# A nanobody against plant clathrin heavy chain 1-like

The target was Clathrin heavy chain 1-like, from Mesangiospermae.

Target sequence: MEAKLPDARPLINVCDRFGFVPDLTHYLYTNNMLRYIEGYVQKVNPGNAPLVVGQLLDDECPEDFIKGLILSVRSLLPVEPLVDECEKRNRLRLLTQFLEHLVSEGSQDVYVHNALGKIIIDSNNNPEHFLTTNPYYDSRVVGKYCEKRDPTLAVVAYRRGQCDDELINVTNKNSLFKLQARLQEWFQ

Starting nanobody, numbered sequentially: QVQLVESGGGLVQAGGSLRLSCGASGTGFIISKMGWYRQASGKQRELVASILSGGSTDYADSVKGRFTISRDNAKNTVYLQMNSLKPEDTAVYYCKAIVFDPDDDISYWGQGTQVTVSS

Modelled complex:
Amino acid sequence: MEAKLPDARPLINVCDRFGFVPDLTHYLYTNNMLRYIEGYVQKVNPGNAPLVVGQLLDDECPEDFIKGLILSVRSLLPVEPLVDECEKRNRLRLLTQFLEHLVSEGSQDVYVHNALGKIIIDSNNNPEHFLTTNPYYDSRVVGKYCEKRDPTLAVVAYRRGQCDDELINVTNKNSLFKLQARLQEWFQ
Amino acid sequence: QVQLVESGGGLVQAGGSLRLSCGASGTGFIISKMGWYRQASGKQRELVASILSGGSTDYADSVKGRFTISRDNAKNTVYLQMNSLKPEDTAVYYCKAIVFDPDDDISYWGQGTQVTVSS
């Protein structure tokens, strides 16, 4: 005979119907109803998994649970909203293994490769190699990300993507004398 | 207890269309997944299409582009719009609903509705 557990299914039905997903997640987590969180994401509405992850991060849920949740949704998981939820909380690194798995399966999704690029830049894990060899990231997005961290990496990204205006601006702004001089010769 | 009532089956010429409906009666439950299965004479029952409460769908390869599943969560009703019907689509179509439980899901089946596609 199982212990009496609160029946959260009426609450899940209402919250899912009306889009109160962060509040639902917070309630389930703080009441230690992890099986309902897993069931909601896996069986009821996998498309809301990014909102669930975001709230679990706010509640300081252990990363291993969140990683397991992401793995359980896999192909149904909307990547861009998931990246957004993690990035705005400075937790993008959480997604490293998931994103690497998508790439290993052949993903060419720009949001996947942009997020990996940002992770590699933040960790300084051979970022120039990524920037010069990966054809799938958006040079504007990743180049802009680099400007705040390492302008020479921004030059690499912008040159690969032929982002001439951005390239000129970043070289002028950061006094990259040899490259700046060469570029100004081209424009004069 | 959940009871499923299908409607909309019948006889149709090849190339025609039919719309199946399945309503679930009862209160106090979450139907996490609803779907349509079909069983042709002498064959095993096979998935045609399914839909989660959040709207995510899955289709058999043989019906992709021709059939569309949709769902009205407020009415606990699932629909199957069947276009460009072929004689191979002839079968008894069964509605299935899965009631969410964090440990053990419970499946319910309708009694089925016959779809016959004549050449």

All structures here were predicted, and every verdict on binding was computed from them, not measured.

## Round 1: S53→R

The first mutation replaced S53 in CDR2 of the starting nanobody, which had no reliably modelled position on the target. The variant was expected to be a stronger binder and became the incumbent. R53 formed a salt bridge with target D16, hydrogen-bonded to N13 and lay against V44. Arginine's reach and positive charge probably supplied an anchor that serine could not.

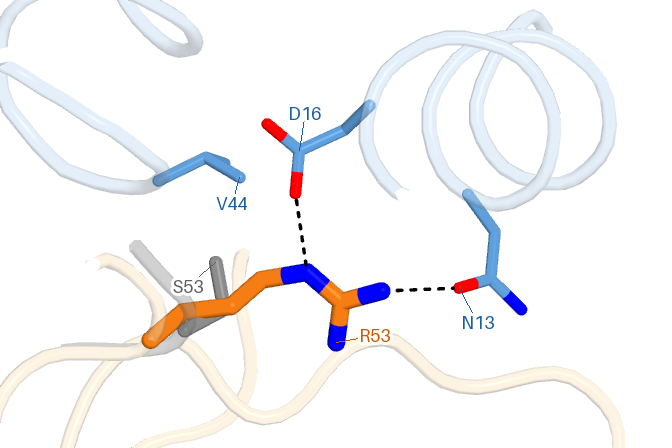
S53→R beside target N13, D16 and V44, with the old side chain gray, the new one orange and target residues blue. Only one of the repeated predictions is pictured each time, with dashes for its possible hydrogen bonds; the description keeps to bonds found in a majority of the models.

## Round 2: S32→D and D105→V

S32 in CDR1 and D105 in CDR3 both rested against target K43, with D105 forming a salt bridge. Mutating both gave what was expected to be a far weaker binder, with no dependable placement. Losing the charge pair was a plausible cause, though neither mutation was tested alone.

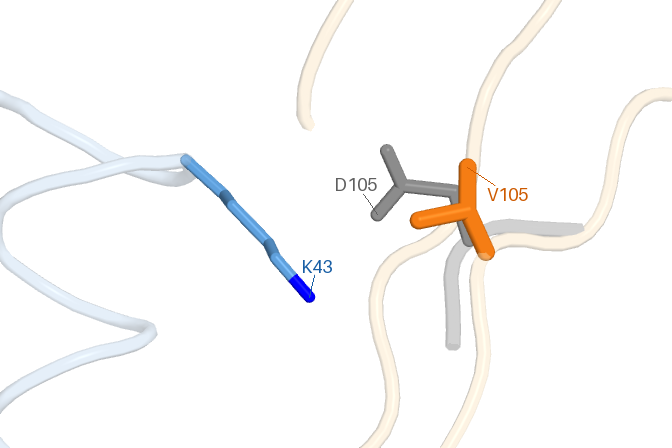
D105→V near target K43, with the variant laid onto the incumbent's pose.

## Round 3: F100→Y

Tyrosine added a hydroxyl to F100, a CDR3 ring nestled among target R9, Y36, G39, K43 and V44. A weaker binder was expected, so phenylalanine stayed. The complex could no longer be modelled with confidence, perhaps because the pocket had neither room nor a partner for the hydroxyl.

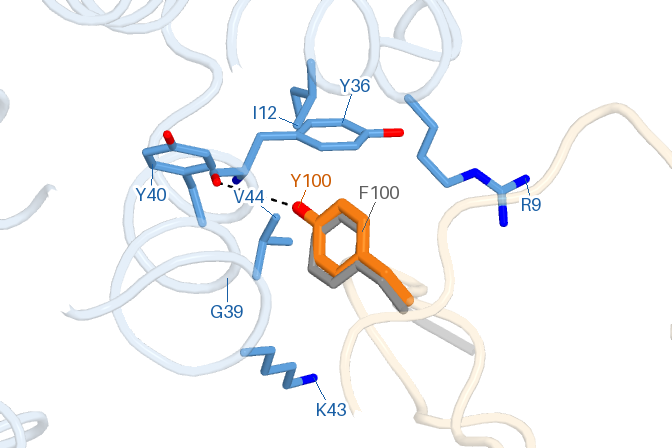
F100→Y among target residues including R9, Y36, K43 and V44.

## Round 4: G54→S and D104→E

G54 in CDR2 grazed target V44 and N45, while D104 in CDR3 had no lasting contact. The variant was expected to bind about as well as the incumbent and was not adopted. Neither new residue engaged the target steadily, and binder D101 lost a backbone hydrogen bond to target K43 at little apparent cost.

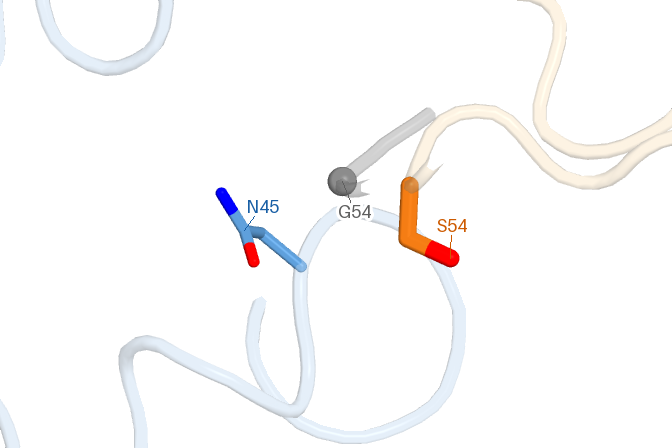
G54→S beside target N45.

## Round 5: P102→D

P102 in CDR3 leaned on target R35 and Y36. With aspartate there, the nanobody was expected to be a much weaker binder. It found no convincing pose despite the nearby arginine, suggesting that proline's nonpolar ring or its restraint of the loop mattered more than a possible charge pair.

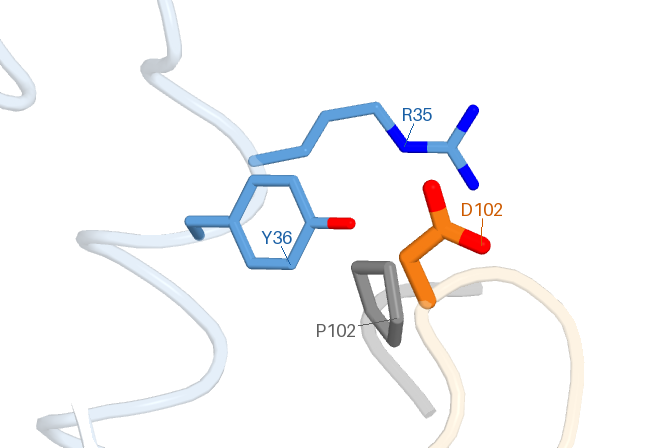
P102→D beside target R35 and Y36.

## Round 6: S56→N and I98→T

S56 in CDR2 brushed target L76, and I98 in CDR3 made no consistent contact. This pair was expected to yield a far stronger binder, and both mutations joined R53 in the incumbent.

N56 settled against target P46, while T98 still had no steady partner. Binder R53 gained a hydrogen bond to the backbone of target N13, and binder G54 made a backbone-to-backbone bond with target V44. Better seating of CDR2 seemed the likely reason, although an indirect contribution from T98 could not be excluded.

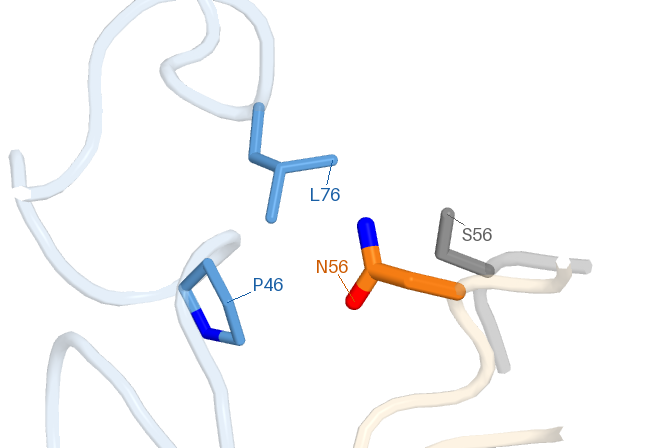
S56→N with target P46 and L76.

## Round 7: N56→D and F100→W

Binder N56 touched target P46, while F100 filled its pocket and made a backbone hydrogen bond to target R9. The double mutant was expected to be a far weaker binder and was set aside. Its placement was uncertain: tryptophan may have overfilled the pocket, or a charge may have been unwelcome against the target's proline.

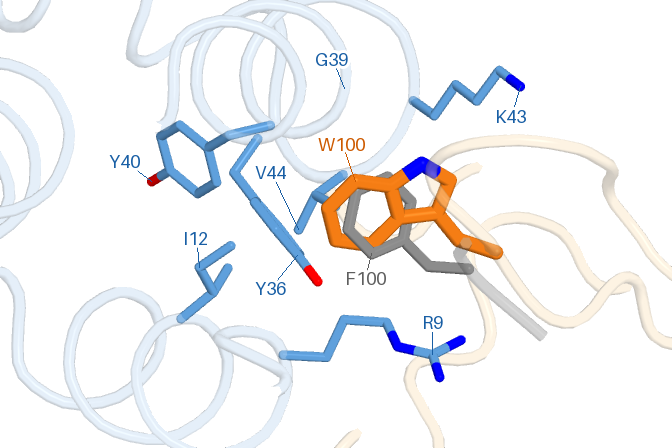
F100→W among target residues including R9, Y36, G39 and V44.

## Round 8: F29→D and I106→E

Two hydrophobic residues became acidic: F29 in CDR1, which skimmed target N13, and I106 in CDR3, which had no stable contact. The result was expected to be a stronger binder, and both mutations were carried forward.

D29 only grazed target R9, E106 found no regular partner, and binder F100 lost its contact with target Y36. These contacts did not explain the gain, though added negative charge may have suited a site rich in arginine and lysine.

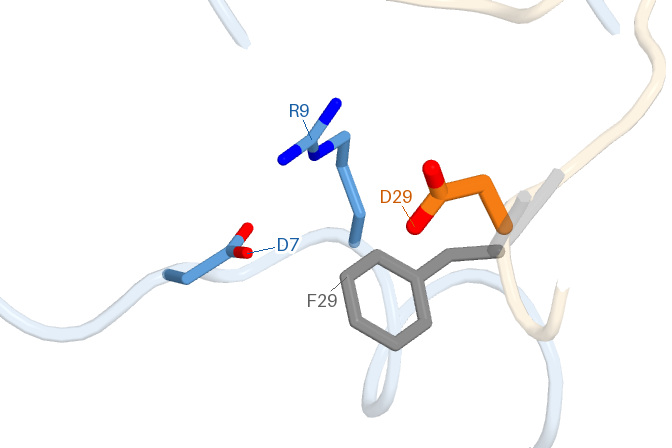
F29→D near target D7 and R9.

## Round 9: G54→V

Valine replaced binder G54, whose backbone was now bonded to that of target V44. A much weaker binder was expected. V54 pressed on target N45 and P46, but binder L52 lost P46, and R53 lost its packing and backbone bond with target N13. Since serine had been tolerated in an earlier incumbent, valine's branched bulk probably displaced the closely seated loop.

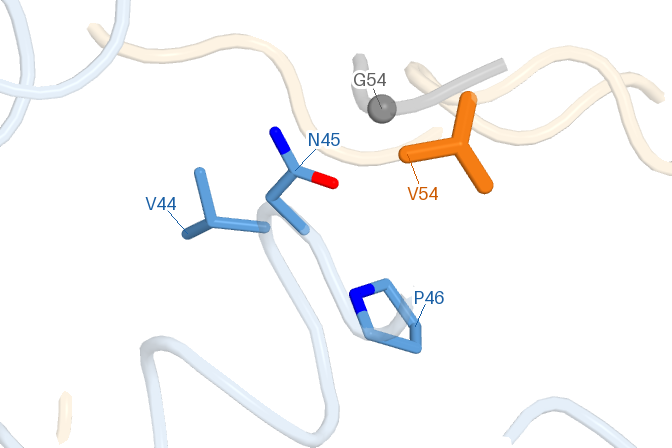
G54→V beside target V44, N45 and P46.

## Round 10: G28→T

G28 in CDR1 made only glancing contact with target N13. Expected binding was essentially unchanged with threonine, and the incumbent kept glycine. T28 touched the same residue just as lightly, consistent with a position on the rim of the interface.

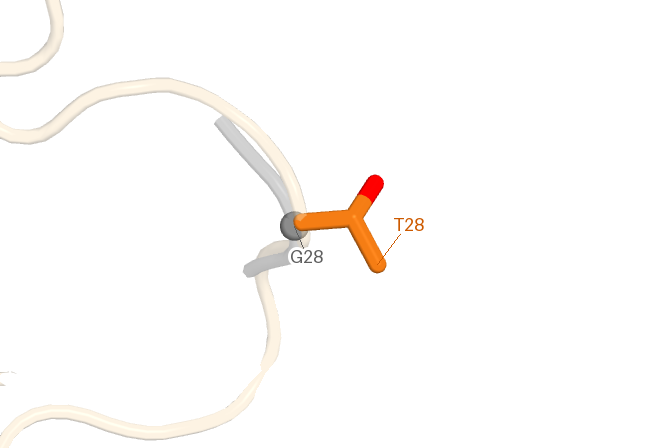
G28→T, with no target residue near enough to be drawn.

## Round 11: F100→T

Binder F100, lying against target R9, G39, K43 and V44, was exchanged for a small polar residue. This variant was expected to be a far weaker binder. No reliable pose emerged, presumably because threonine could not replace the ring's broad nonpolar surface.

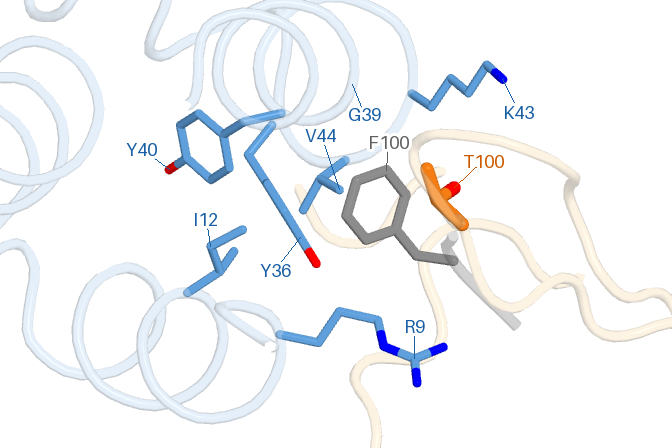
F100→T among target residues including R9, G39, K43 and V44.

## Round 12: G54→D and D105→L

Binder G54 shared a backbone bond with target V44, and D105 paired with target K43. Together, their mutations were expected to make a much weaker binder, and the model could not place it securely. Crowding of CDR2, loss of the salt bridge or both could have been responsible.

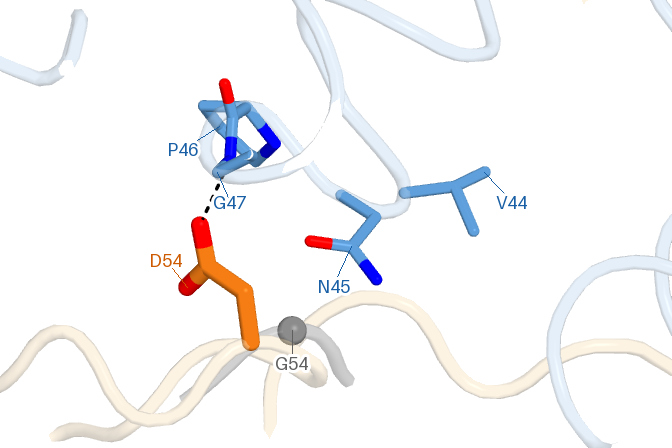
G54→D near target V44, N45, P46 and G47.

## Round 13: I30→S and D103→M

I30 in CDR1 lay across target R9, I12 and N13, while D103 in CDR3 formed a salt bridge with target R35. The expectation was a weaker binder. S30 merely brushed R9 and N13, M103 scarcely reached R35, and binder D101 lost its backbone bond to target K43. Reduced packing and the missing charge pair were both plausible causes.

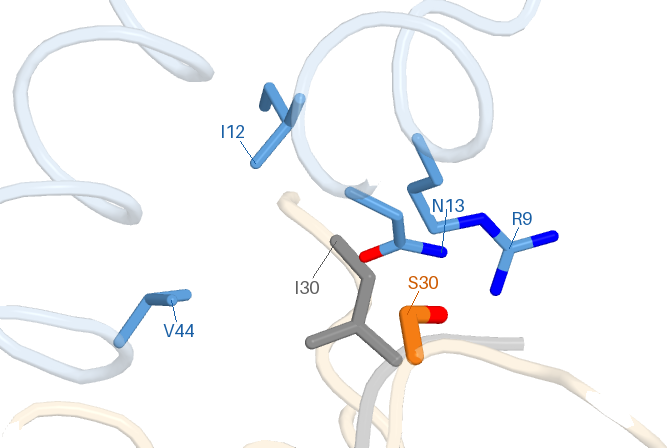
I30→S with target R9, I12, N13 and V44.

## Round 14: S32→L

Binder S32 sat against target K43 and V44. Leucine in its place was expected to give a weaker binder. L32 kept both contacts, but binder L52 lost target P46 and R53 lost its hydrogen bonds to target N13. The larger side chain may have wedged CDR2 away from the surface.

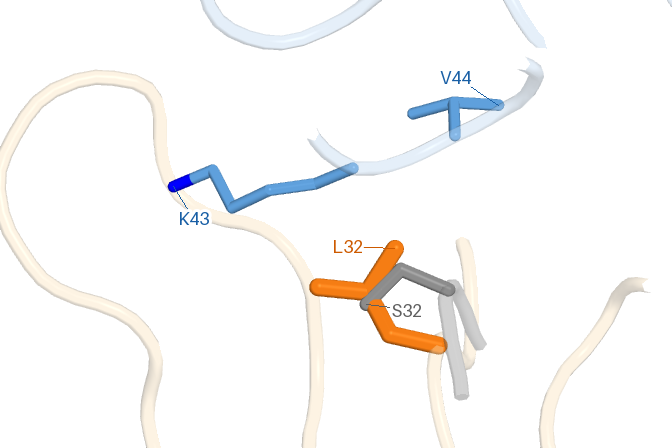
S32→L beside target K43 and V44.

## Round 15: F100→P

Proline replaced binder F100, which supplied both pocket packing and a backbone bond to target R9. The mutant was expected to be a far weaker binder and had no well-defined pose. Proline lacks an aromatic ring and a backbone NH, so it probably disrupted packing and perhaps hydrogen bonding too.

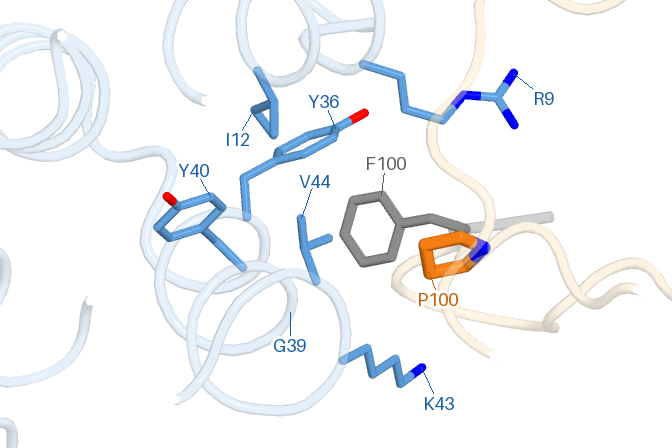
F100→P among target residues including R9, G39, K43 and V44.

## Round 16: L52→Y and D101→E

L52 in CDR2 rested on target P46. D101 in CDR3 made a salt bridge with target R9 and a backbone bond to K43. Enlarging both was expected to produce a much weaker binder.

Y52 reached target K43, P46 and L76, and E101 preserved the aspartate's interactions. However, binder N56 lost target P46, F100 lost its bond to target R9, and P102 lost target R35. One or both larger residues apparently unsettled their neighbors.

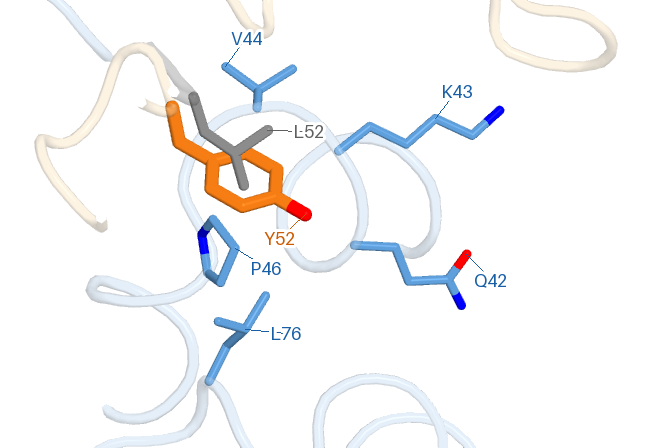
L52→Y with target residues including K43, P46 and L76.

## Round 17: S32→D and D105→Q

Binder S32 touched target K43 and V44, and D105 formed a salt bridge to that same lysine. The variant was expected to be a far weaker binder, with no trustworthy placement. Polar glutamine thus did not rescue the pairing tried in round 2, but because both variants carried D32, its effect could not be separated from that of the lost salt bridge.

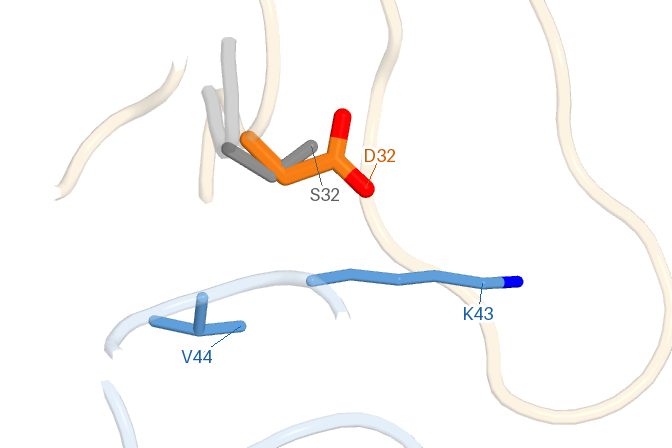
S32→D beside target K43 and V44.

## What the target wants from a binder

The best design was the incumbent from round 8, carrying F29→D, S53→R, S56→N, I98→T and I106→E. It had a confidently modelled interface and was expected to be a far stronger binder than the starting nanobody.

Final sequence: QVQLVESGGGLVQAGGSLRLSCGASGTGDIISKMGWYRQASGKQRELVASILRGGNTDYADSVKGRFTISRDNAKNTVYLQMNSLKPEDTAVYYCKATVFDPDDDESYWGQGTQVTVSS

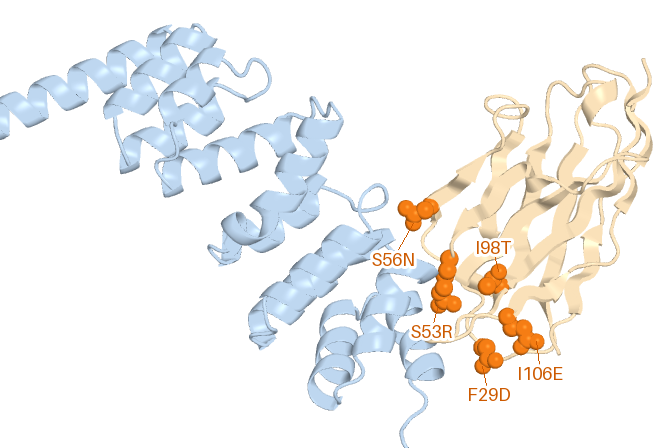
The whole final complex, with the target pale blue, the binder pale orange and the mutated side chains as orange spheres.

In CDR2, the predictions favored arginine at 53 to engage target D16 and N13, leucine at 52 and asparagine at 56 against target P46, and glycine at 54 close to the backbone of target V44. In CDR1, they favored a small residue at 32 and, less certainly, isoleucine at 30.

In CDR3, they favored phenylalanine at 100 over every replacement tried, and proline at 102 against target R35 and Y36. Aspartates at 101, 103 and 105 matched target R9, R35 and K43, although each was changed only alongside another mutation. Extra acids at the peripheral positions 29 and 106 helped as a pair.

The predictions argued against bulk at 32 or 54, replacing the rings at 100 or 102, and combinations that removed salt bridges. New contacts at one residue were a poor trade when its neighbors lost theirs.